The surface to be covered on HypA, a hydrogenase maturation factor from Sulfobacillus thermosulfidooxidans, consists of a β-strand with its backbone exposed, the loop that follows it, and parts of a neighbouring helix and strands. The binder is a nanobody. All structures and binding effects here are computed, and however reasonable they look, none has been measured.

Target sequence: MHELSLAIPISEYVLQESQGRNVEEIVLDVGMLSGIVPDALDLALQVVLQGTCAEEARITYEWQDGEGQCRFCNTRFPMKDVLDVCPGCGQMGAKILSGTQIRLTGLRFSPRRDTSQGEKPSTPMASNNPLQG

Starting nanobody: QVQLVESGGGLVQPGGRLRLSCAASGFTFSILEMQWYRQSPGTERELVAAINIRSGATDYGDSVKGRFTISRDNAKTTVYLEMNSLKPEDTATYYCSAELRYSRYWGRGTQVTVSS

In silico complex, binder last:
Amino acid sequence: MHELSLAIPISEYVLQESQGRNVEEIVLDVGMLSGIVPDALDLALQVVLQGTCAEEARITYEWQDGEGQCRFCNTRFPMKDVLDVCPGCGQMGAKILSGTQIRLTGLRFSPRRDTSQGEKPSTPMASNNPLQG
Amino acid sequence: QVQLVESGGGLVQPGGRLRLSCAASGFTFSILEMQWYRQSPGTERELVAAINIRSGATDYGDSVKGRFTISRDNAKTTVYLEMNSLKPEDTATYYCSAELRYSRYWGRGTQVTVSS
């Protein structure tokens, strides 16, 4: 399934960035031209995150219009479907400039980690190991 | 809502300079650290620079030390990345990130292209 192949790397990044904290919310920035079906991706993430600190996380989708550039008249225009026609000349098949991606853009953790001193800044400044990935 | 907006990217010749900005808005809790990451197609995100907002302490990835400088404008919650002596391998989408006590956020990125 396409969504499962997306869910695995997303879940790996979520779990890496959580550092064992309970994840309440995962925010995904999703391009309109990505072909992502939220119900299918929700199910795939639920499967992959089962038994983890993110298994109960709510998935929030923030949608972004795609952008295309007409190959015939060079008009740039917003796109919601790859089959959208150029408003300048009516031709199909615009070059896709953006809107095919999905990105993790936010994580929210449980405040239940109620230490008396609060949590210290969690990330030491890394110089030669930028992400645990 | 919470927003991180990067700007200042563009096309530049090798040896050139750019300054990236990341404006943070809508945050109701204190930001502890801000970072710049970059990613080229087919690679993992790479940490470029980080700044502790309270102390001002900075850190840099090995490939950019001495060439890039991260700084902040506390009055506007804006973080800058000054990029000098740019090389073709610096070509990437540059992402701003904010770390808070209970959350992390990433911006949508700005493209930097260094043409050889």

Numbering runs sequentially along each chain, without an antibody scheme. Initially, the binder's Tyr102, Arg104 and Trp106 form backbone hydrogen bonds with the target's Phe109, Leu107 and Thr105, respectively. Mutations always refer to the binder, and each mutant is built on and compared with the best design so far, the incumbent.

Ser103Arg replaces a CDR3 serine that only grazes the target's Leu107, Arg108 and Phe109. The mutant ranks lower, and no reliable pose emerges. A long, positive side chain may be unwelcome beside the target's Arg108.

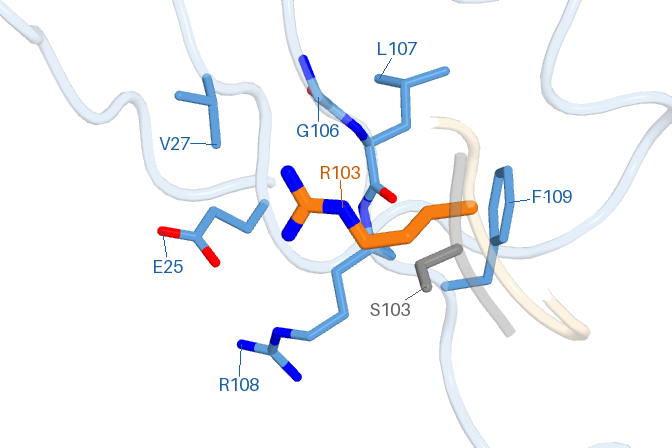
Ser103Arg overlaid on the earlier pose near target Leu107, Arg108 and Phe109, with the old side chain gray, the new one orange and the target blue. In every panel, a dashed line is a polar contact in that particular model; the text follows the consensus of the predictions, so the two can differ.

Asp59Pro/Ser103Tyr changes the same serine, along with a CDR2 aspartate that has no lasting target contact. This pair ranks lower, with its placement uncertain. Tyrosine could crowd the strand, or proline could distort the nanobody.

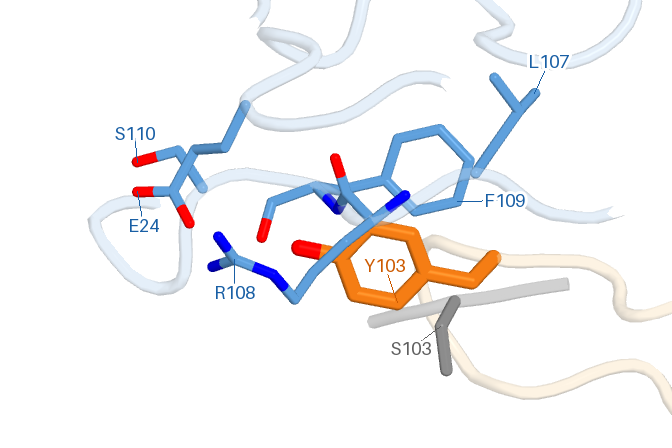
Ser103Tyr overlaid on the earlier pose near target Arg108 and Phe109.

Ala50Gly/Thr58Met alters two CDR2 residues, neither in steady touch with HypA. It ranks lower and yields no dependable pose. The contacts offer no explanation.

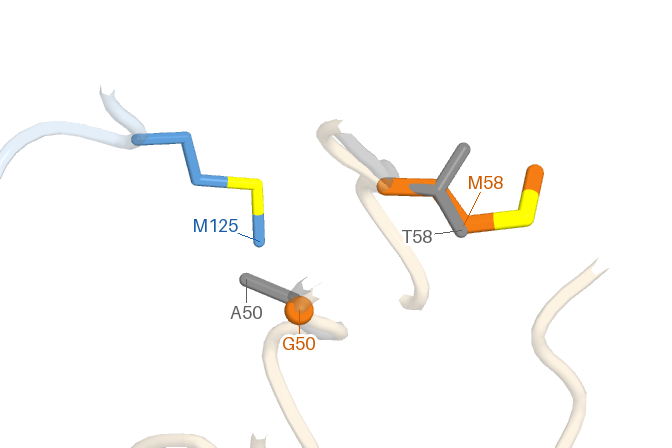
Ala50Gly/Thr58Met overlaid on the earlier pose, with target Met125.

Arg104Thr replaces a CDR3 residue that forms a salt bridge with the target's Glu17 and a backbone bond with its Leu107. The result is a lower rank, without a trustworthy pose. Threonine gives up the salt bridge and may be too short and polar to compensate by packing.

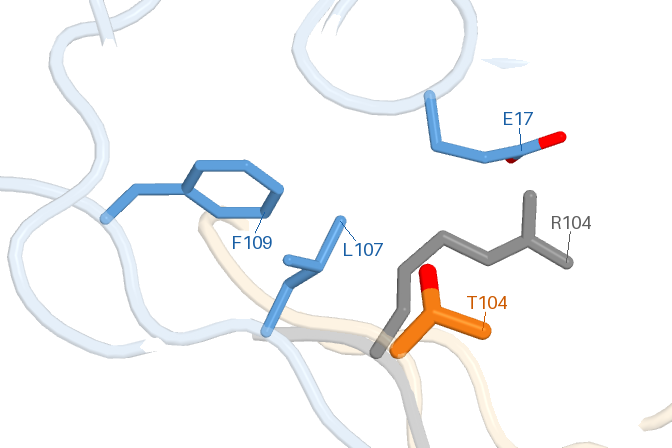
Arg104Thr overlaid on the earlier pose near target Glu17, Leu107 and Phe109.

Tyr102Ile/Ser103Met changes the serine and the CDR3 tyrosine, which bonds to the backbone of the target's Phe109 and rests on its Pro111. The incumbent ranks higher, and the mutant cannot be placed with confidence. Bulk at 103 is again a suspect, though isoleucine may contribute.

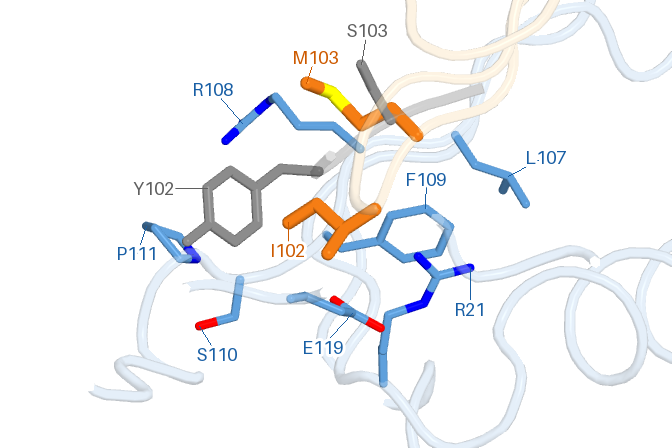
Tyr102Ile/Ser103Met overlaid on the earlier pose near target Arg108, Phe109 and Pro111.

Tyr102Ser/Ser103Ala revisits that tyrosine, lying against target Pro111, and the lightly engaged serine. This mutant ranks higher and becomes the incumbent. In a shifted pose, Ser102 keeps the backbone bond to target Phe109 but loses the proline contact, while Ala103 packs against target Arg108. A methyl group plausibly fits where larger side chains do not, but the two mutations share the credit.

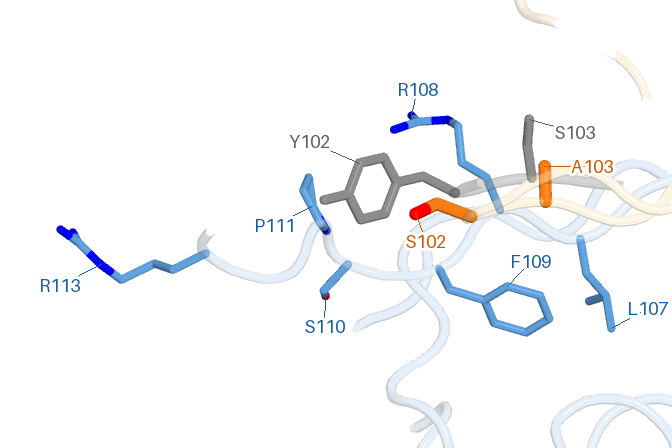
Tyr102Ser/Ser103Ala beside target Arg108, Phe109 and Pro111.

Arg54Tyr/Asp59Leu exchanges two charged CDR2 residues, both without persistent target contacts. It ranks far lower, and its pose is unresolved. No lost contact accounts for this, so the effect may be indirect.

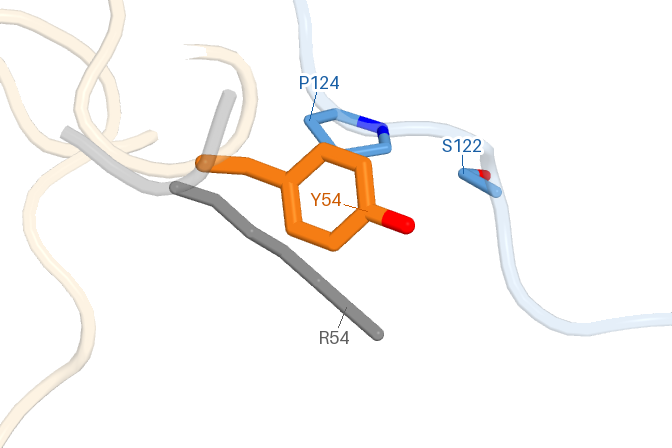
Arg54Tyr overlaid on the earlier pose, with target Ser122 and Pro124.

Ser102Asn acts on a residue whose only contact is the backbone bond to target Phe109. The mutant ranks higher, and Asn102 is carried forward. The pose adjusts, and asparagine keeps that bond, packs against target Pro111 and hydrogen-bonds to the backbone of target Arg112. Its amide probably reaches the loop better than serine's short hydroxyl.

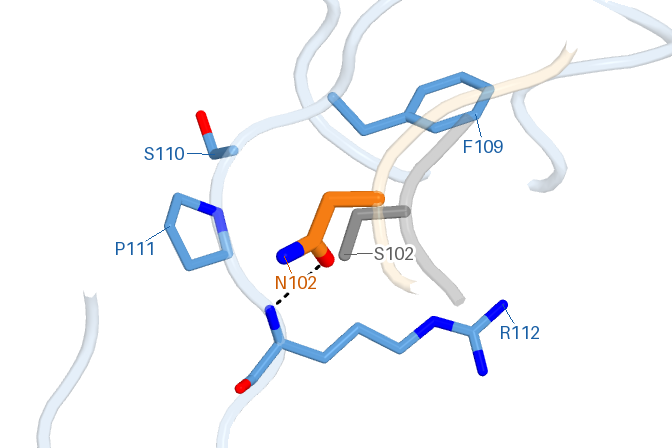
Ser102Asn beside target Phe109, Pro111 and Arg112.

Leu32Phe/Tyr105Arg changes a CDR1 leucine with no steady target contact and a CDR3 tyrosine that lies on the target's Gly106. A far lower rank follows, with no credible pose. Glycine leaves a flat patch that may suit an aromatic ring better than a flexible, charged chain, although Phe32 could also be responsible.

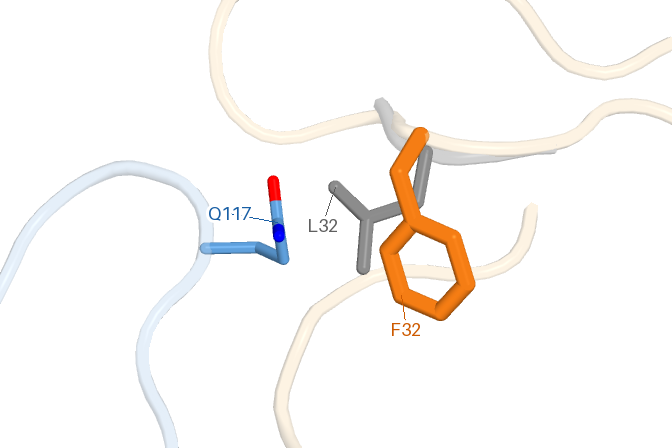
Leu32Phe overlaid on the earlier pose, with target Gln117.

Arg101Lys/Asn102Tyr swaps a CDR3 arginine that brushes target Arg21 and the asparagine that engages target Phe109, Pro111 and Arg112. It ranks lower. In the altered pose, Lys101 still brushes Arg21, and the binder's Arg45 gains a salt bridge to target Glu17. Tyr102 keeps the Phe109 bond and packs on target Ser110 and Pro111, but lacks the Arg112 bond, which may outweigh those gains.

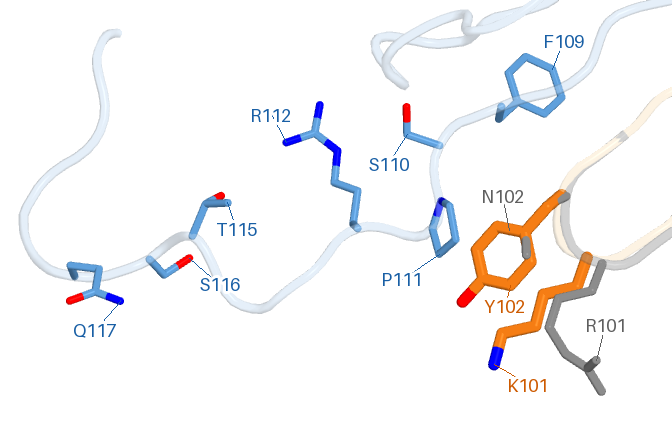
Arg101Lys/Asn102Tyr beside target Phe109, Ser110, Pro111 and Arg112.

Arg101Glu/Arg104Ile replaces the arginine near target Arg21 and the one paired with target Glu17. Ranking higher, this mutant takes over as incumbent. The pose moves, and Glu101 makes no steady contact. Ile104 retains the backbone bond to target Leu107 and packs against target Phe109. The salt bridge is evidently dispensable here, perhaps because isoleucine supplies nonpolar packing that threonine could not. Removing a positive charge near Arg21 may also help.

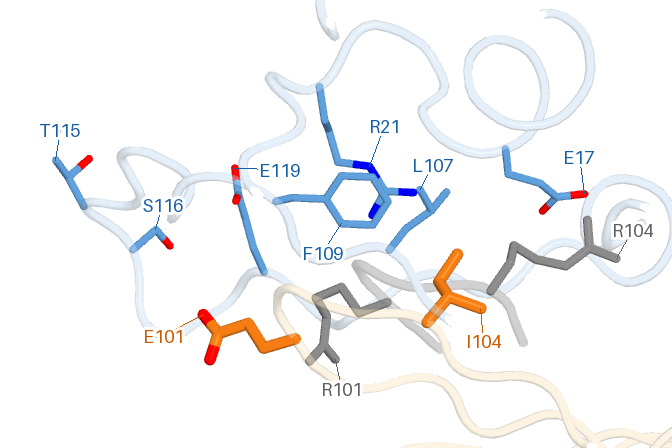
Arg101Glu/Arg104Ile beside target Glu17, Arg21, Leu107 and Phe109.

Asp59Ser/Asn102Gly changes the noncontacting aspartate and the asparagine, which now holds only its backbone bond to target Phe109. This combination ranks far lower and has no convincing pose. Glycine can make the same bond, but its flexibility may loosen the pairing, and Ser59 cannot be ruled out.

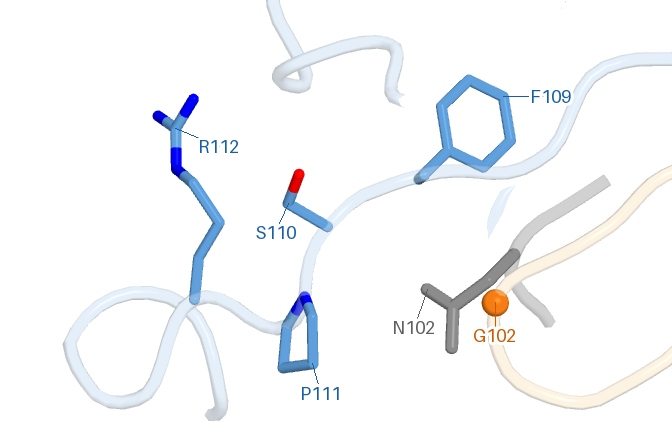
Asn102Gly beside target Phe109, Pro111 and Arg112.

Asp59Glu lengthens that aspartate, still without a steady partner on HypA. The rank is essentially unchanged, so the incumbent stays. Glutamate also makes no lasting contact, and it preserves the negative charge.

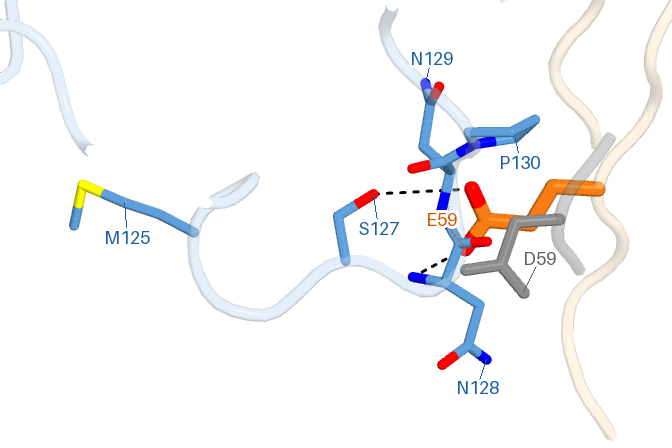
Asp59Glu with target Met125, Ser127 and Asn128.

Glu99His replaces a CDR3 glutamate that has no regular target contact. The two designs rank about level, and Glu99 is retained. The pose shifts and histidine skims target Ser127, apparently too lightly to matter.

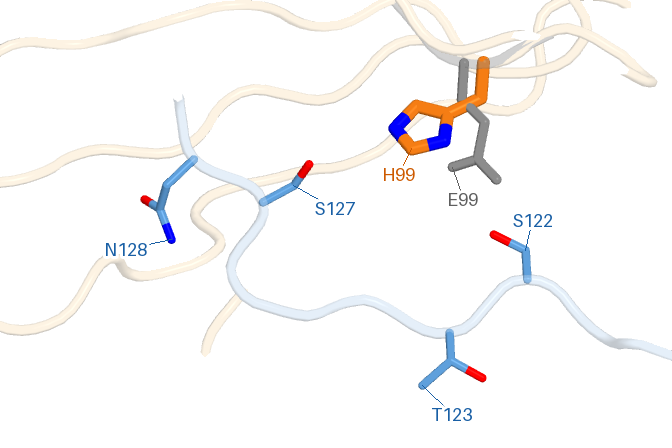
Glu99His with target Ser127 and Asn128.

Ile104Phe/Tyr105Ile changes the residues that pack against target Phe109 and Gly106, respectively. The mutant ranks far lower. With the binder repositioned, Phe104 keeps the backbone bond to target Leu107 and contacts target Glu17 and Phe109, while Ile105 scarcely reaches target Thr105 and Gly106. Losing the ring over the glycine is a likely cause, though the larger Phe104 may also disturb the fit.

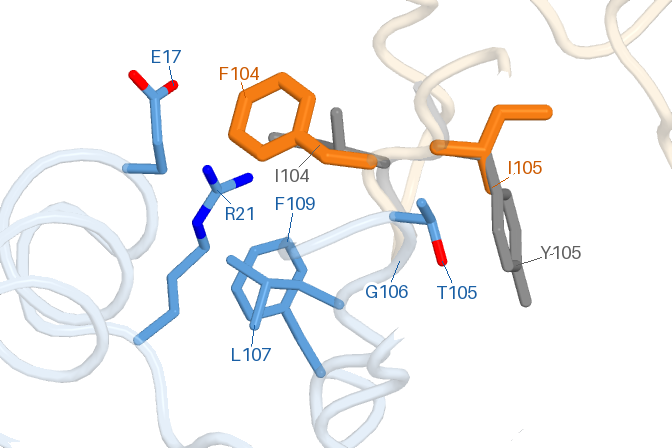
Ile104Phe/Tyr105Ile beside target Glu17, Gly106, Leu107 and Phe109.

The best design overall carries Arg101Glu/Tyr102Asn/Ser103Ala/Arg104Ile. It ranks far higher than the starting nanobody, and its interface is predicted with confidence.

Final nanobody: QVQLVESGGGLVQPGGRLRLSCAASGFTFSILEMQWYRQSPGTERELVAAINIRSGATDYGDSVKGRFTISRDNAKTTVYLEMNSLKPEDTATYYCSAELENAIYWGRGTQVTVSS

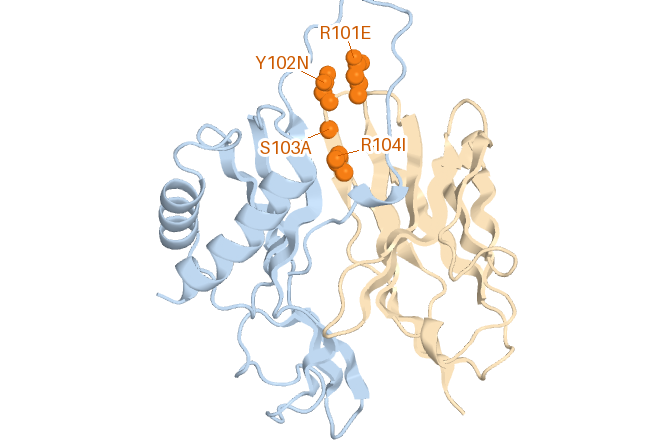
The final complex, with HypA pale blue, the nanobody pale orange and the side chains that differ from the start as orange spheres.

The predictions favor a binder that pairs its backbone with HypA's exposed strand, joining binder positions 102, 104 and 106 to target Phe109, Leu107 and Thr105. Along this stretch they prefer asparagine at 102, a small alanine at 103 against target Arg108, nonpolar isoleucine at 104 against target Phe109, and tyrosine at 105 over target Gly106. Glu101 accompanies these, though its own contribution is unknown.

Framework residues, never varied here, complete the modelled interface. The binder's Trp106 covers target Glu17 and Leu104 through Leu107, and its Tyr95 packs against target Arg103. Its Arg108 forms a salt bridge with target Asp29 and a hydrogen bond with target Gln64. Its Arg45 hydrogen-bonds to target Tyr13, despite lying close to the like-charged target Arg103.

The predictions argue against large side chains at binder position 103 and threonine at 104. More tentatively, because these changes came in pairs, they disfavor glycine at 102, losing the ring at 105 and removing the negative charge at 59.